Shaping a nanobody against a bacterial STAS domain

A phenylalanine on a loop, set beside a largely helical surface, was the landmark of this site. It belonged to a STAS domain-containing protein from Pseudomonadota, and the binder was a nanobody of 118 residues. All the structures and effects on binding described here were computed, and none was measured in an experiment.

The target sequence, possibly one domain of a larger protein: MSQMTVEDANTWHLSGELTFATVSALFAELHQRAQQTWPQTIDLRDVTHTDSAGLALLIELRRQTQNSPLVFRNLPTQMMTLANVHSVQALLI

The starting nanobody: QVQLQESGGGLVQPGGSLRLSCIASGRTSSIALMGWFRQVPGKERTFVSGILWNLGGTYYVNSVKGRFTISRDRAKNTVYLQMNSLKPEDTAVYYCAAFTFSTAKWYWGQGTQVTVSS

A model of the two together, with the target as the first chain:
């Protein structure tokens, strides 16, 4: 299960799992909210589990915000390990 | 918007091998991930293996690590699942799936039956 909450106009909070099972619903929710505007920061401190689909989600969000790139905070260690294995850690920082 | 066609399923003895293929067509440029799920009658479809389409990174559930290998051929819009050392618990309908960020949806093939029995 995954959730997105808005902490303020500049920061959104993701929690739970960012996996193949959850990323499609999460992406749709993020896009619905972003129709108004993207935040400056997405905080991942409460993400409990992730896989390659979660990594792909974050990379796509950074691509969609390339003119004012999203800042990802508190990236899970598992996510950074996956990013290093695929040599894409620079796309997240 | 994406159509998927699986092939390669069949009946095999324990310890045997099968190679599944899945060809994607339609608006394939928006595919971000492709993968394989499987479904046993009366249960929900479960993830087996996936691949990041552009970067090539792979993922496997623990029960198939070391036995299954996912790969892709981007020129042919095809993903493969090489299944070795098959066990009776691998018996399921295997579905190819593609996720596109443009629609935020998974697209599914029709499924192919894999049966492992003595």
């Amino acid at each position: 299960m995954s959730q997105m909450t808005v902490e303020d106009a500049n920061t959104w909070h993701l929690s739970g799992e960012l996996t193949f099972a959850t990323v499609s619903a999460l992406f749709a929710e993020l896009h619905q909210r972003a129709q108004q505007t993207w935040p400056q920061t997405i905080d991942l401190r409460d993400v409990t589990h992730t896989d390659s689909a979660g990594l792909a989600l974050l990379i796509e969000l950074r691509r969609q915000t390339q003119n004012s790139p999203l800042v990802f905070r508190n990236l899970p260690t598992q996510m950074m390990t996956l990013a290093n294995v695929h040599s894409v850690q620079a796309l997240l920082i | 918007q994406v159509q998927l066609q699986e092939s390669g399923g069949g009946l095999v003895q324990p310890g045997g091998s099968l190679r599944l293929s899945c060809i994607a067509s339609g608006r394939t440029s928006s595919i971000a991930l492709m993968g394989w799920f499987r479904q046993v009658p009366g249960k929900e479809r479960t993830f087996v293996s996936g691949i990041l389409w552009n970067l090539g990174g792979t993922y496997y559930v623990n029960s198939v690590k070391g036995r299954f290998t996912i790969s892709r051929d981007r020129a042919k819009n095809t993903v493969y699942l090489q299944m070795n050392s098959l066990k009776p618990e691998d018996t399921a309908v295997y579905y190819c799936a593609a996720f596109t960020f443009s629609t935020a949806k998974w697209y599914w093939g029709q499924g192919t039956q894999v049966t492992v029995s003595s």

Residues were numbered sequentially along each chain, without an antibody numbering scheme. In each round, a script made one or more substitutions in the parent, meaning the best design up to that point.

Round 1 made L55W in CDR2, the second of the nanobody's three binding loops. The starting design had no reliable placement on the target, so the leucine had no known partners. The substitution was predicted to be harmless, but no improvement. With the larger aromatic side chain the placement remained uncertain, and the starting design stayed the parent.

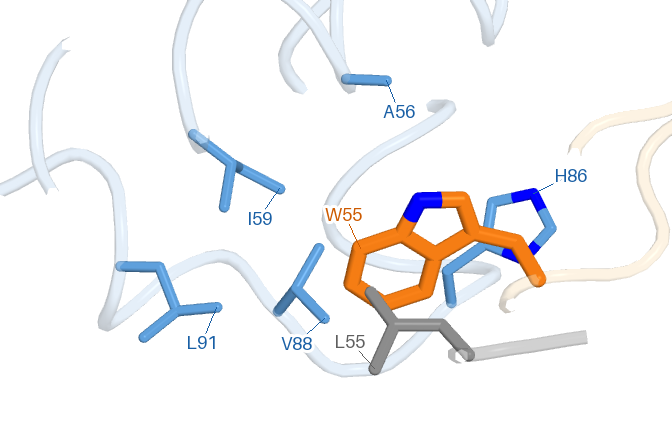
L55W is shown with the old side chain in gray, the new one in orange, and target residues A56, I59, H86, V88 and L91 in blue. Dashes in these pictures mark polar contacts in a single prediction; the discussion ignores those that don't recur across predictions.

Round 2 removed a side chain from CDR3 with F101G, again with no trustworthy contacts for the old residue. This was expected to hurt, and it was dropped. The variant had no dependable pose either, so contacts could not say whether the missing ring or glycine's flexibility was responsible.

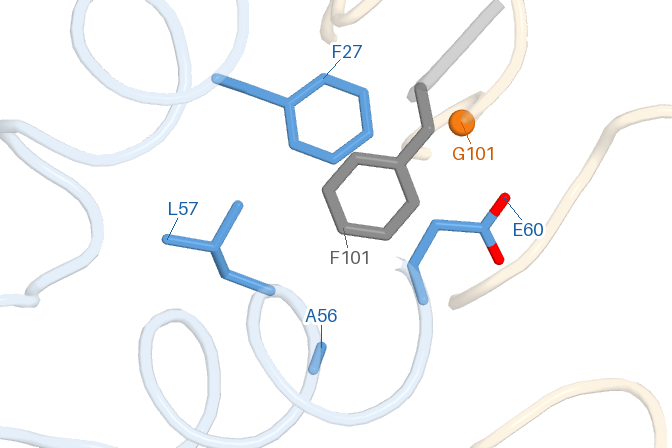
F101G is shown with target residues F27, A56, L57 and E60.

In round 3, F101I exchanged the same phenylalanine for a branched aliphatic residue. It too was predicted to be harmful and was set aside. No clear docking emerged, but the two results together suggested that the ring offered something that hydrophobicity alone did not.

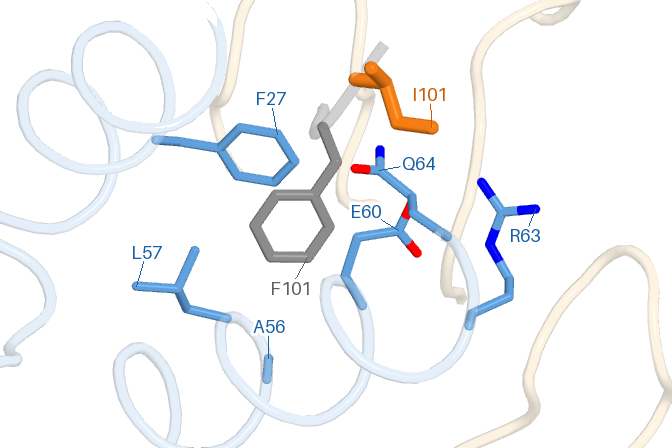
F101I appears beside target residues F27, A56, L57, E60, R63 and Q64.

Round 4 returned to the binder's L55, whose partners were still unknown, and moved its branch point with L55I. The change was expected neither to help nor to hurt. The complex remained poorly defined, and the parent was unchanged.

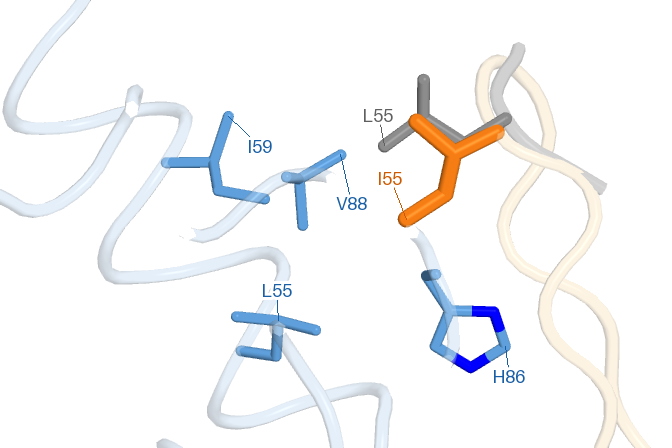
L55I is drawn with the target's L55, I59, H86 and V88.

Round 5 combined I31N/L52I/L55F, the first in CDR1 and the others in CDR2. None of the old residues had contacts that could be trusted. Together, the substitutions were predicted to be very helpful, and this design became the parent.

The nanobody now had a defined pose. Its N31 hydrogen-bonded to the target's E60, while its I52 rested against the target's loop phenylalanine, F20, along with S52, A53 and A56. Its F55 lay across the target's S52, L55, A56, I59 and H86. An amide suits a neighbouring carboxylate better than a hydrocarbon does, and a phenyl ring can cover a broad nonpolar patch. Both were plausible contributions, but this round could not divide the credit among the three substitutions.

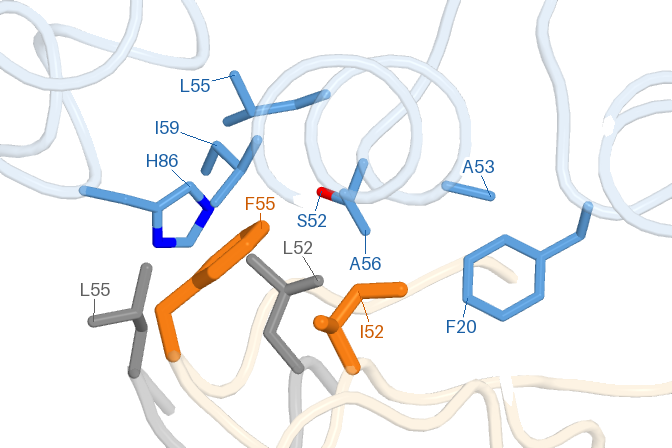
L52I/L55F is shown against target residues F20, S52, A53, L55, A56, I59 and H86.

Round 6 reversed one of those substitutions with I52L, where the isoleucine had touched the target's F20, S52, A53 and A56. The reversal was expected to hurt badly, so isoleucine stayed. Leucine kept those partners except A56. Meanwhile the binder's F55 lost the target's S52, and its L33 gained the target's F20. Such modest shifts hardly explained so large an effect. Perhaps isoleucine, which branches next to the backbone, held CDR2 in a more suitable shape.

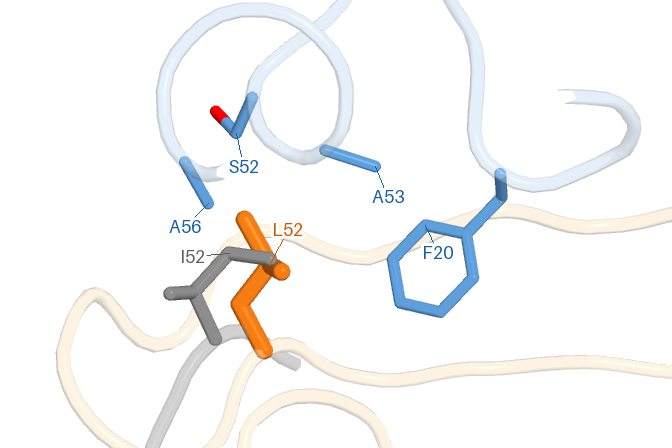
I52L is shown with the target's F20, S52, A53 and A56.

Round 7 made T100L in CDR3, at a threonine that had no consistent contact with the target. The substitution was predicted to be helpful and was carried forward. The leucine found no lasting partner on the target either, so contacts did not explain the gain. An effect on the conformation or internal packing of the loop was one possibility.

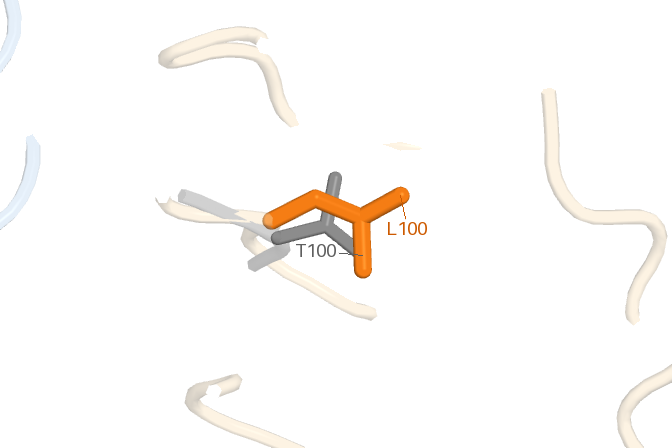
T100L is shown with no target residue near enough to be drawn.

Round 8 brought F55M/F101L/S102L. The binder's F55 had covered the target's S52, L55, A56, I59 and H86, and its F101 had sat among the target's F27, A56, L57 and E60. Its S102 had only grazed the target's H31. The combination was expected to hurt and was not kept.

Methionine reached the same partners as the ring it replaced, L101 lost the target's A56, and L102 merely brushed the target's H31, E60, R63 and Q64. The binder's I52 also left the target's A56, although N31 gained a hydrogen bond to that residue's backbone and L33 picked up the target's F20 and V23. Aliphatic chains may have filled the surface less well than rings, but no single substitution could be blamed.

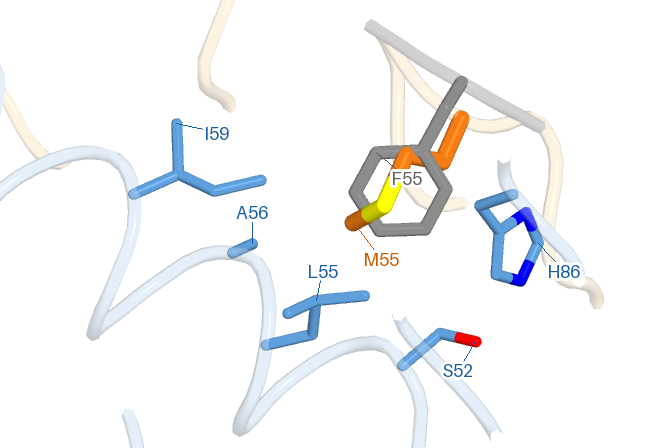
F55M is drawn with target residues S52, L55, A56, I59 and H86.

In round 9, I51V shortened a CDR2 residue that had made only glancing contact with the target's F20. This was predicted to be harmless, with no benefit, and the parent kept its isoleucine. Valine was just as marginal to the interface, which probably explained why the missing carbon mattered so little.

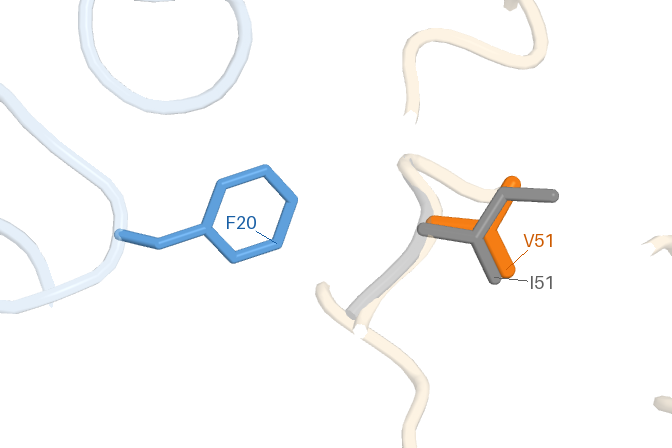
I51V appears next to the target's F20.

Round 10 put a charge into CDR1 with L33R, replacing a leucine that had leaned on the target's A53. Arginine was expected to hurt, and it was discarded. It did lie against the target's F20 and hydrogen-bond to that residue's backbone and to S24. The binder's N31 and Y59 also gained bonds, to the target's A56 backbone and D51 respectively. However, the binder's W106 lost its bond to S24, and its I52 and A104 came away from the target's A56 and A28. The new bonds may not have repaid the cost of taking a charged group out of water and disturbing its neighbours.

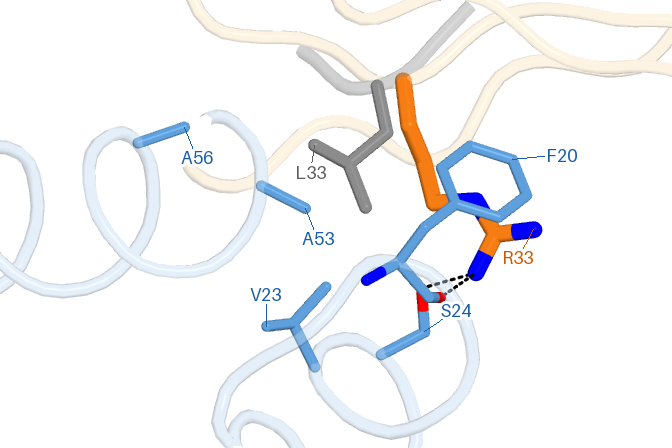
L33R is shown among target residues F20, V23, S24, A53 and A56.

Round 11 tried F101V, at the ring that had contacted the target's F27, A56, L57 and E60. The substitution was predicted to be very harmful, and the parent stood. Valine still touched F27 and E60 but no longer reached A56 or L57. Despite some new contacts from the binder's N31, L33 and Y59, the losses spread: its F99, A104 and I52 parted from the target's F27, A28 and A56 respectively. As the glycine and isoleucine variants had suggested, this position seemed to need the reach and flat face of phenylalanine.

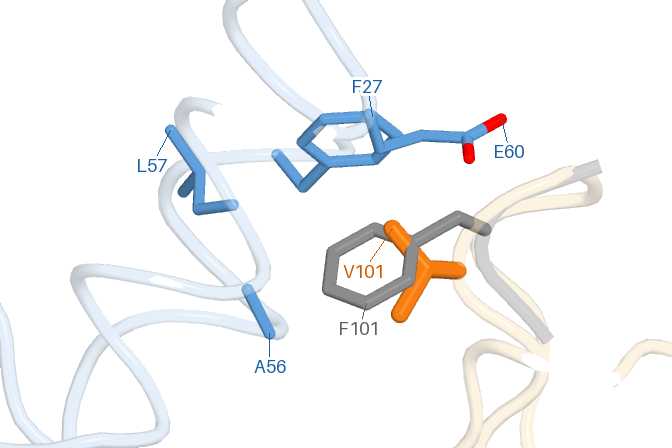
F101V is shown with the target's F27, A56, L57 and E60.

Round 12 made G50S in CDR2, where the glycine had lain just within reach of the target's F20. This small addition was expected to hurt a great deal and was not retained. Serine pressed against F20, as the binder's L33 and W106 now did, and its Y59 met the target's D51. But the binder's I52 lost F20, and its F55 lost the target's S52. The likely reading was that glycine left room for the target's ring, and that even a small side chain changed how the ring was seated.

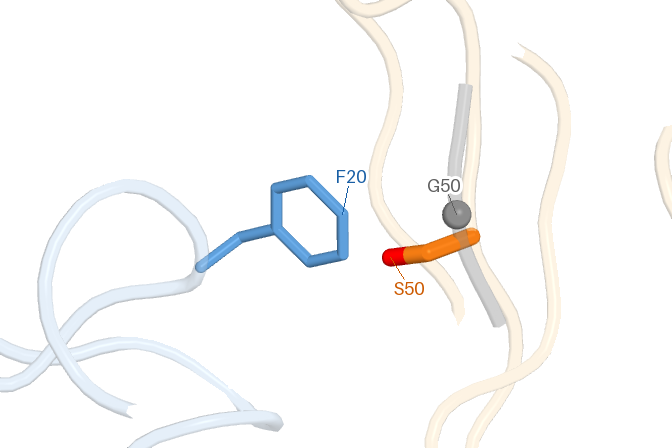
G50S is drawn beside the target's F20.

Round 13 combined G50W/F99Y/F101L. The glycine had skimmed the target's F20, the binder's F99 had rested on the target's S24 and F27, and its F101 had met the target's F27, A56, L57 and E60. The set was predicted to be severely harmful and was dropped. The nanobody no longer had a reliable pose, leaving no contacts to interpret. Crowding by tryptophan would have fitted the serine result, though either CDR3 substitution could also have contributed.

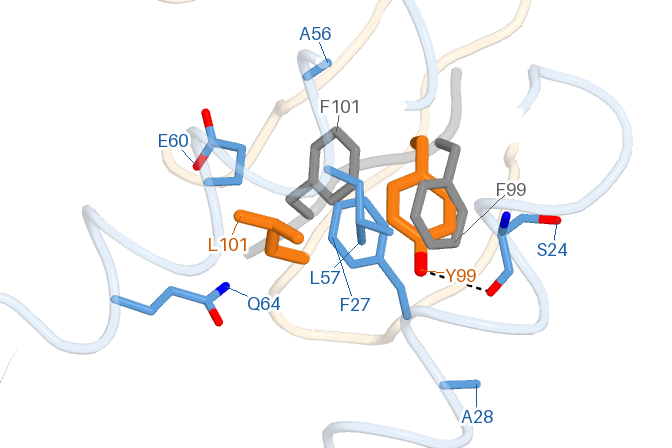
F99Y/F101L is shown with target residues S24, F27, A28, A56, L57, E60 and Q64.

Round 14 made I51L/F101R/A104W. The binder's I51 had been at the fringe of the target's F20, its F101 had occupied the patch around the target's F27 and L57, and its A104 had fitted against the target's F27, A28 and H31. These substitutions were expected to hurt greatly, and none was kept. Again the placement became uncertain. A charge in a mostly nonpolar patch and a bulky ring in an alanine's space were both reasonable suspects, but their effects could not be separated.

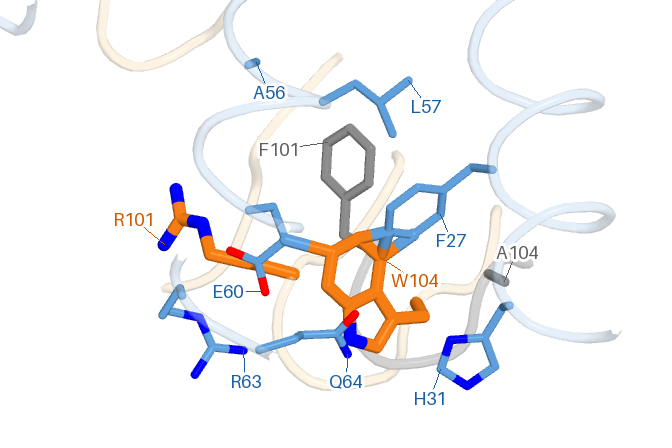
F101R/A104W appears with target residues F27, H31, A56, L57, E60, R63 and Q64.

Round 15 introduced G57D in CDR2, at a glycine that had only faintly touched the target's F20, S52 and H86. Aspartate was predicted to be helpful, and the variant became the parent. The new side chain nestled against the target's S52 and hydrogen-bonded to both S52 and H86. A short carboxylate probably suited this spot because serine and histidine can each donate a hydrogen bond to it.

Elsewhere, the binder's N31 and Y59 gained bonds to the target's A56 backbone and D51, and its L33 shifted from the target's A53 to F20. Its I52 and A104 gave up the target's A56 and A28. Those same losses had accompanied several harmful substitutions, so they were unlikely to have explained those outcomes on their own.

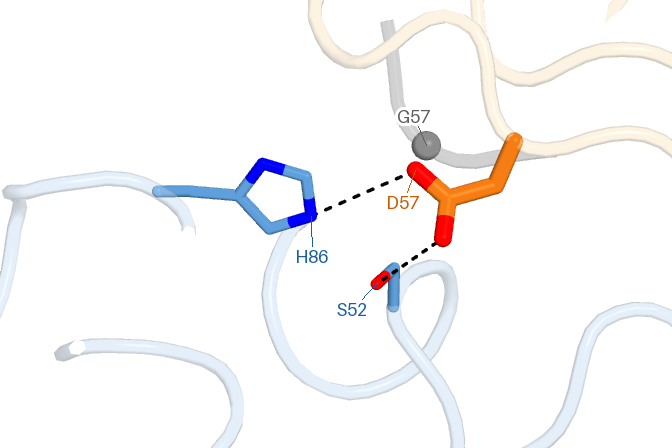
G57D is shown with the target's S52 and H86.

In round 16, F55L restored the starting residue where the ring had been lying on the target's L55, A56, I59 and H86. The reversal was expected to hurt, and phenylalanine was retained. The nanobody adopted a different pose, in which leucine made only slight contact with the target's V85. This single substitution supported a role for the ring, probably in holding CDR2 on its hydrophobic patch. Aromatic character was apparently no guarantee, however, since tryptophan had done nothing for the starting design.

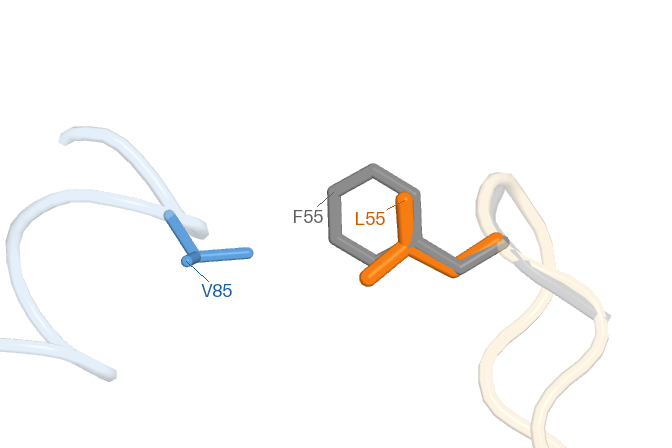
F55L is shown near the target's V85, with the old binder laid onto the new pose.

Round 17 made F99S in CDR3, replacing the ring that had rested on the target's S24 and F27. Serine was predicted to be highly harmful and was rejected. It formed a hydrogen bond to S24 but did not reach F27, and the binder's W106 lost its own bond to S24. The design seemed to have traded one hydrogen bond for another while giving up the packing between two aromatic rings.

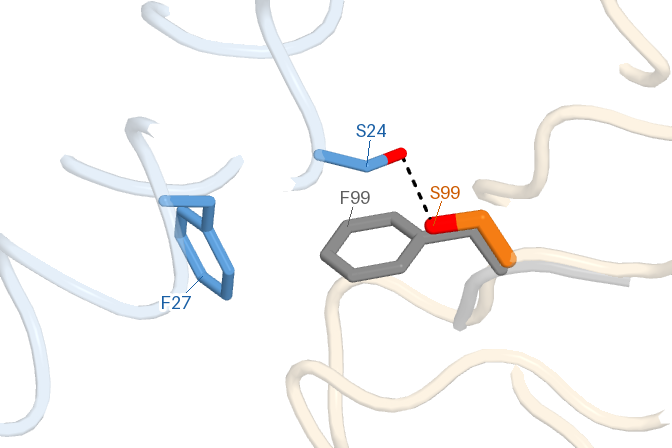
F99S is drawn with target residues S24 and F27.

Round 18 placed a longer polar side chain at the same position, facing the target's S24 and F27, with F99Q. This was also expected to hurt severely, and the parent was unchanged. Glutamine both touched and hydrogen-bonded to S24, yet it missed F27, and the bond from the binder's W106 disappeared again. The binder's I52 and A104 also lost the target's S52 and H31. Extra length apparently could not stand in for a nonpolar ring.

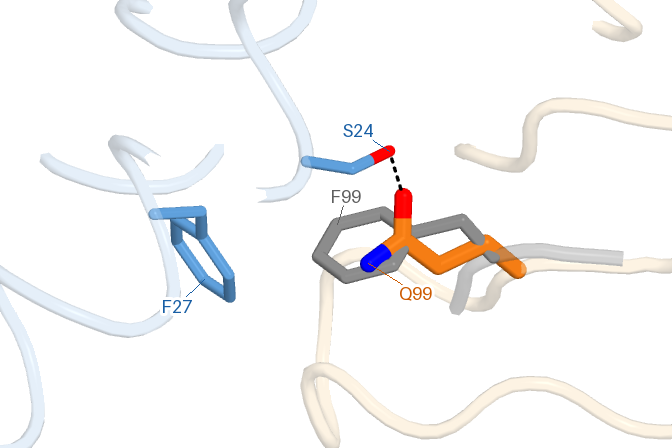
F99Q appears beside the target's S24 and F27.

Round 19 combined D57E/F99H/A104D. The aspartate had bonded to the target's S52 and H86, the phenylalanine had touched the target's S24 and F27, and the alanine had met the target's F27 and H31. The three together were predicted to be very harmful and were not adopted.

The binder's E57 bonded to the side chain and backbone of the target's S52, but lost H86 and came close to the like charge of the target's D51. Its H99 kept S24 and lost F27, while its D104 touched the target's F27 and A28 and bonded to H31. Charge repulsion and the missing ring contact were likely contributors, although no substitution was isolated here.

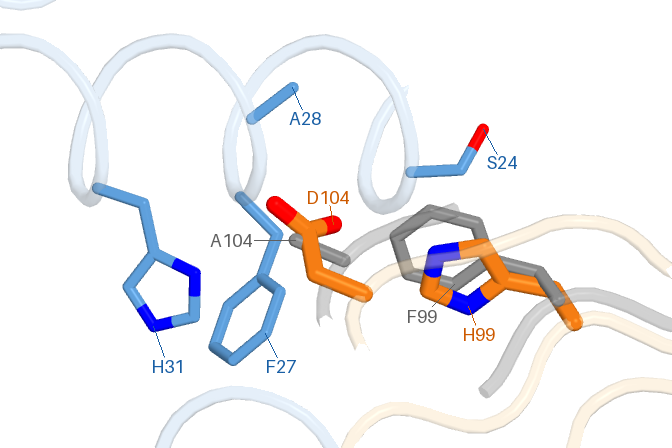
F99H/A104D is shown with target residues S24, F27, A28 and H31.

The best design overall was the one from round 15, carrying I31N/L52I/L55F/G57D/T100L. It had a confidently modelled interface and was predicted to be a far better binder than the starting nanobody.

Its sequence: QVQLQESGGGLVQPGGSLRLSCIASGRTSSNALMGWFRQVPGKERTFVSGIIWNFGDTYYVNSVKGRFTISRDRAKNTVYLQMNSLKPEDTAVYYCAAFLFSTAKWYWGQGTQVTVSS

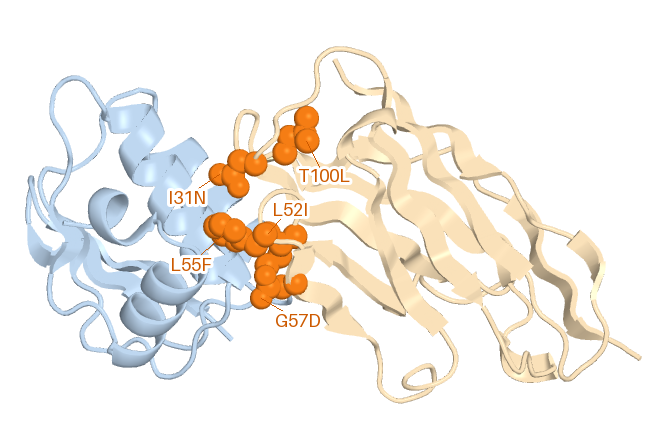
The whole final complex is shown with the target in pale blue, the binder in pale orange, and the side chains that differ from the start as orange spheres.

Against this target, the predictions favored phenylalanines on the helical surface. The binder's F99 and F101 shared the target's F27, with F101 extending to A56, L57 and E60, while the binder's F55 covered the target's L55, A56, I59 and H86. Around the target's F20, they favored isoleucine at binder position 52 and glycine at 50, with the binder's L33, Y59 and framework residue F47 completing the ring's surroundings. Leucine was preferred to threonine at binder position 100, for reasons the contacts did not reveal.

Among the polar groups, the clearest preference was for aspartate at binder position 57, facing the target's S52 and H86. The favored design also had hydrogen bonds from its N31 to the target's E60 and A56 backbone, from its Y59 to the target's D51, and from its W106 to the target's S24. It kept a small A104 against the target's F27 and H31, although none of these four binder positions was tested alone.

The predictions argued against replacing the three phenylalanines with smaller or polar residues, adding a side chain at binder position 50, or putting leucine at 52 or arginine at 33. With less certainty, they disfavored a longer acid at 57 and bulk or charge at 104. New hydrogen bonds were favored where the aromatic packing stayed in place, and they did not make up for its loss.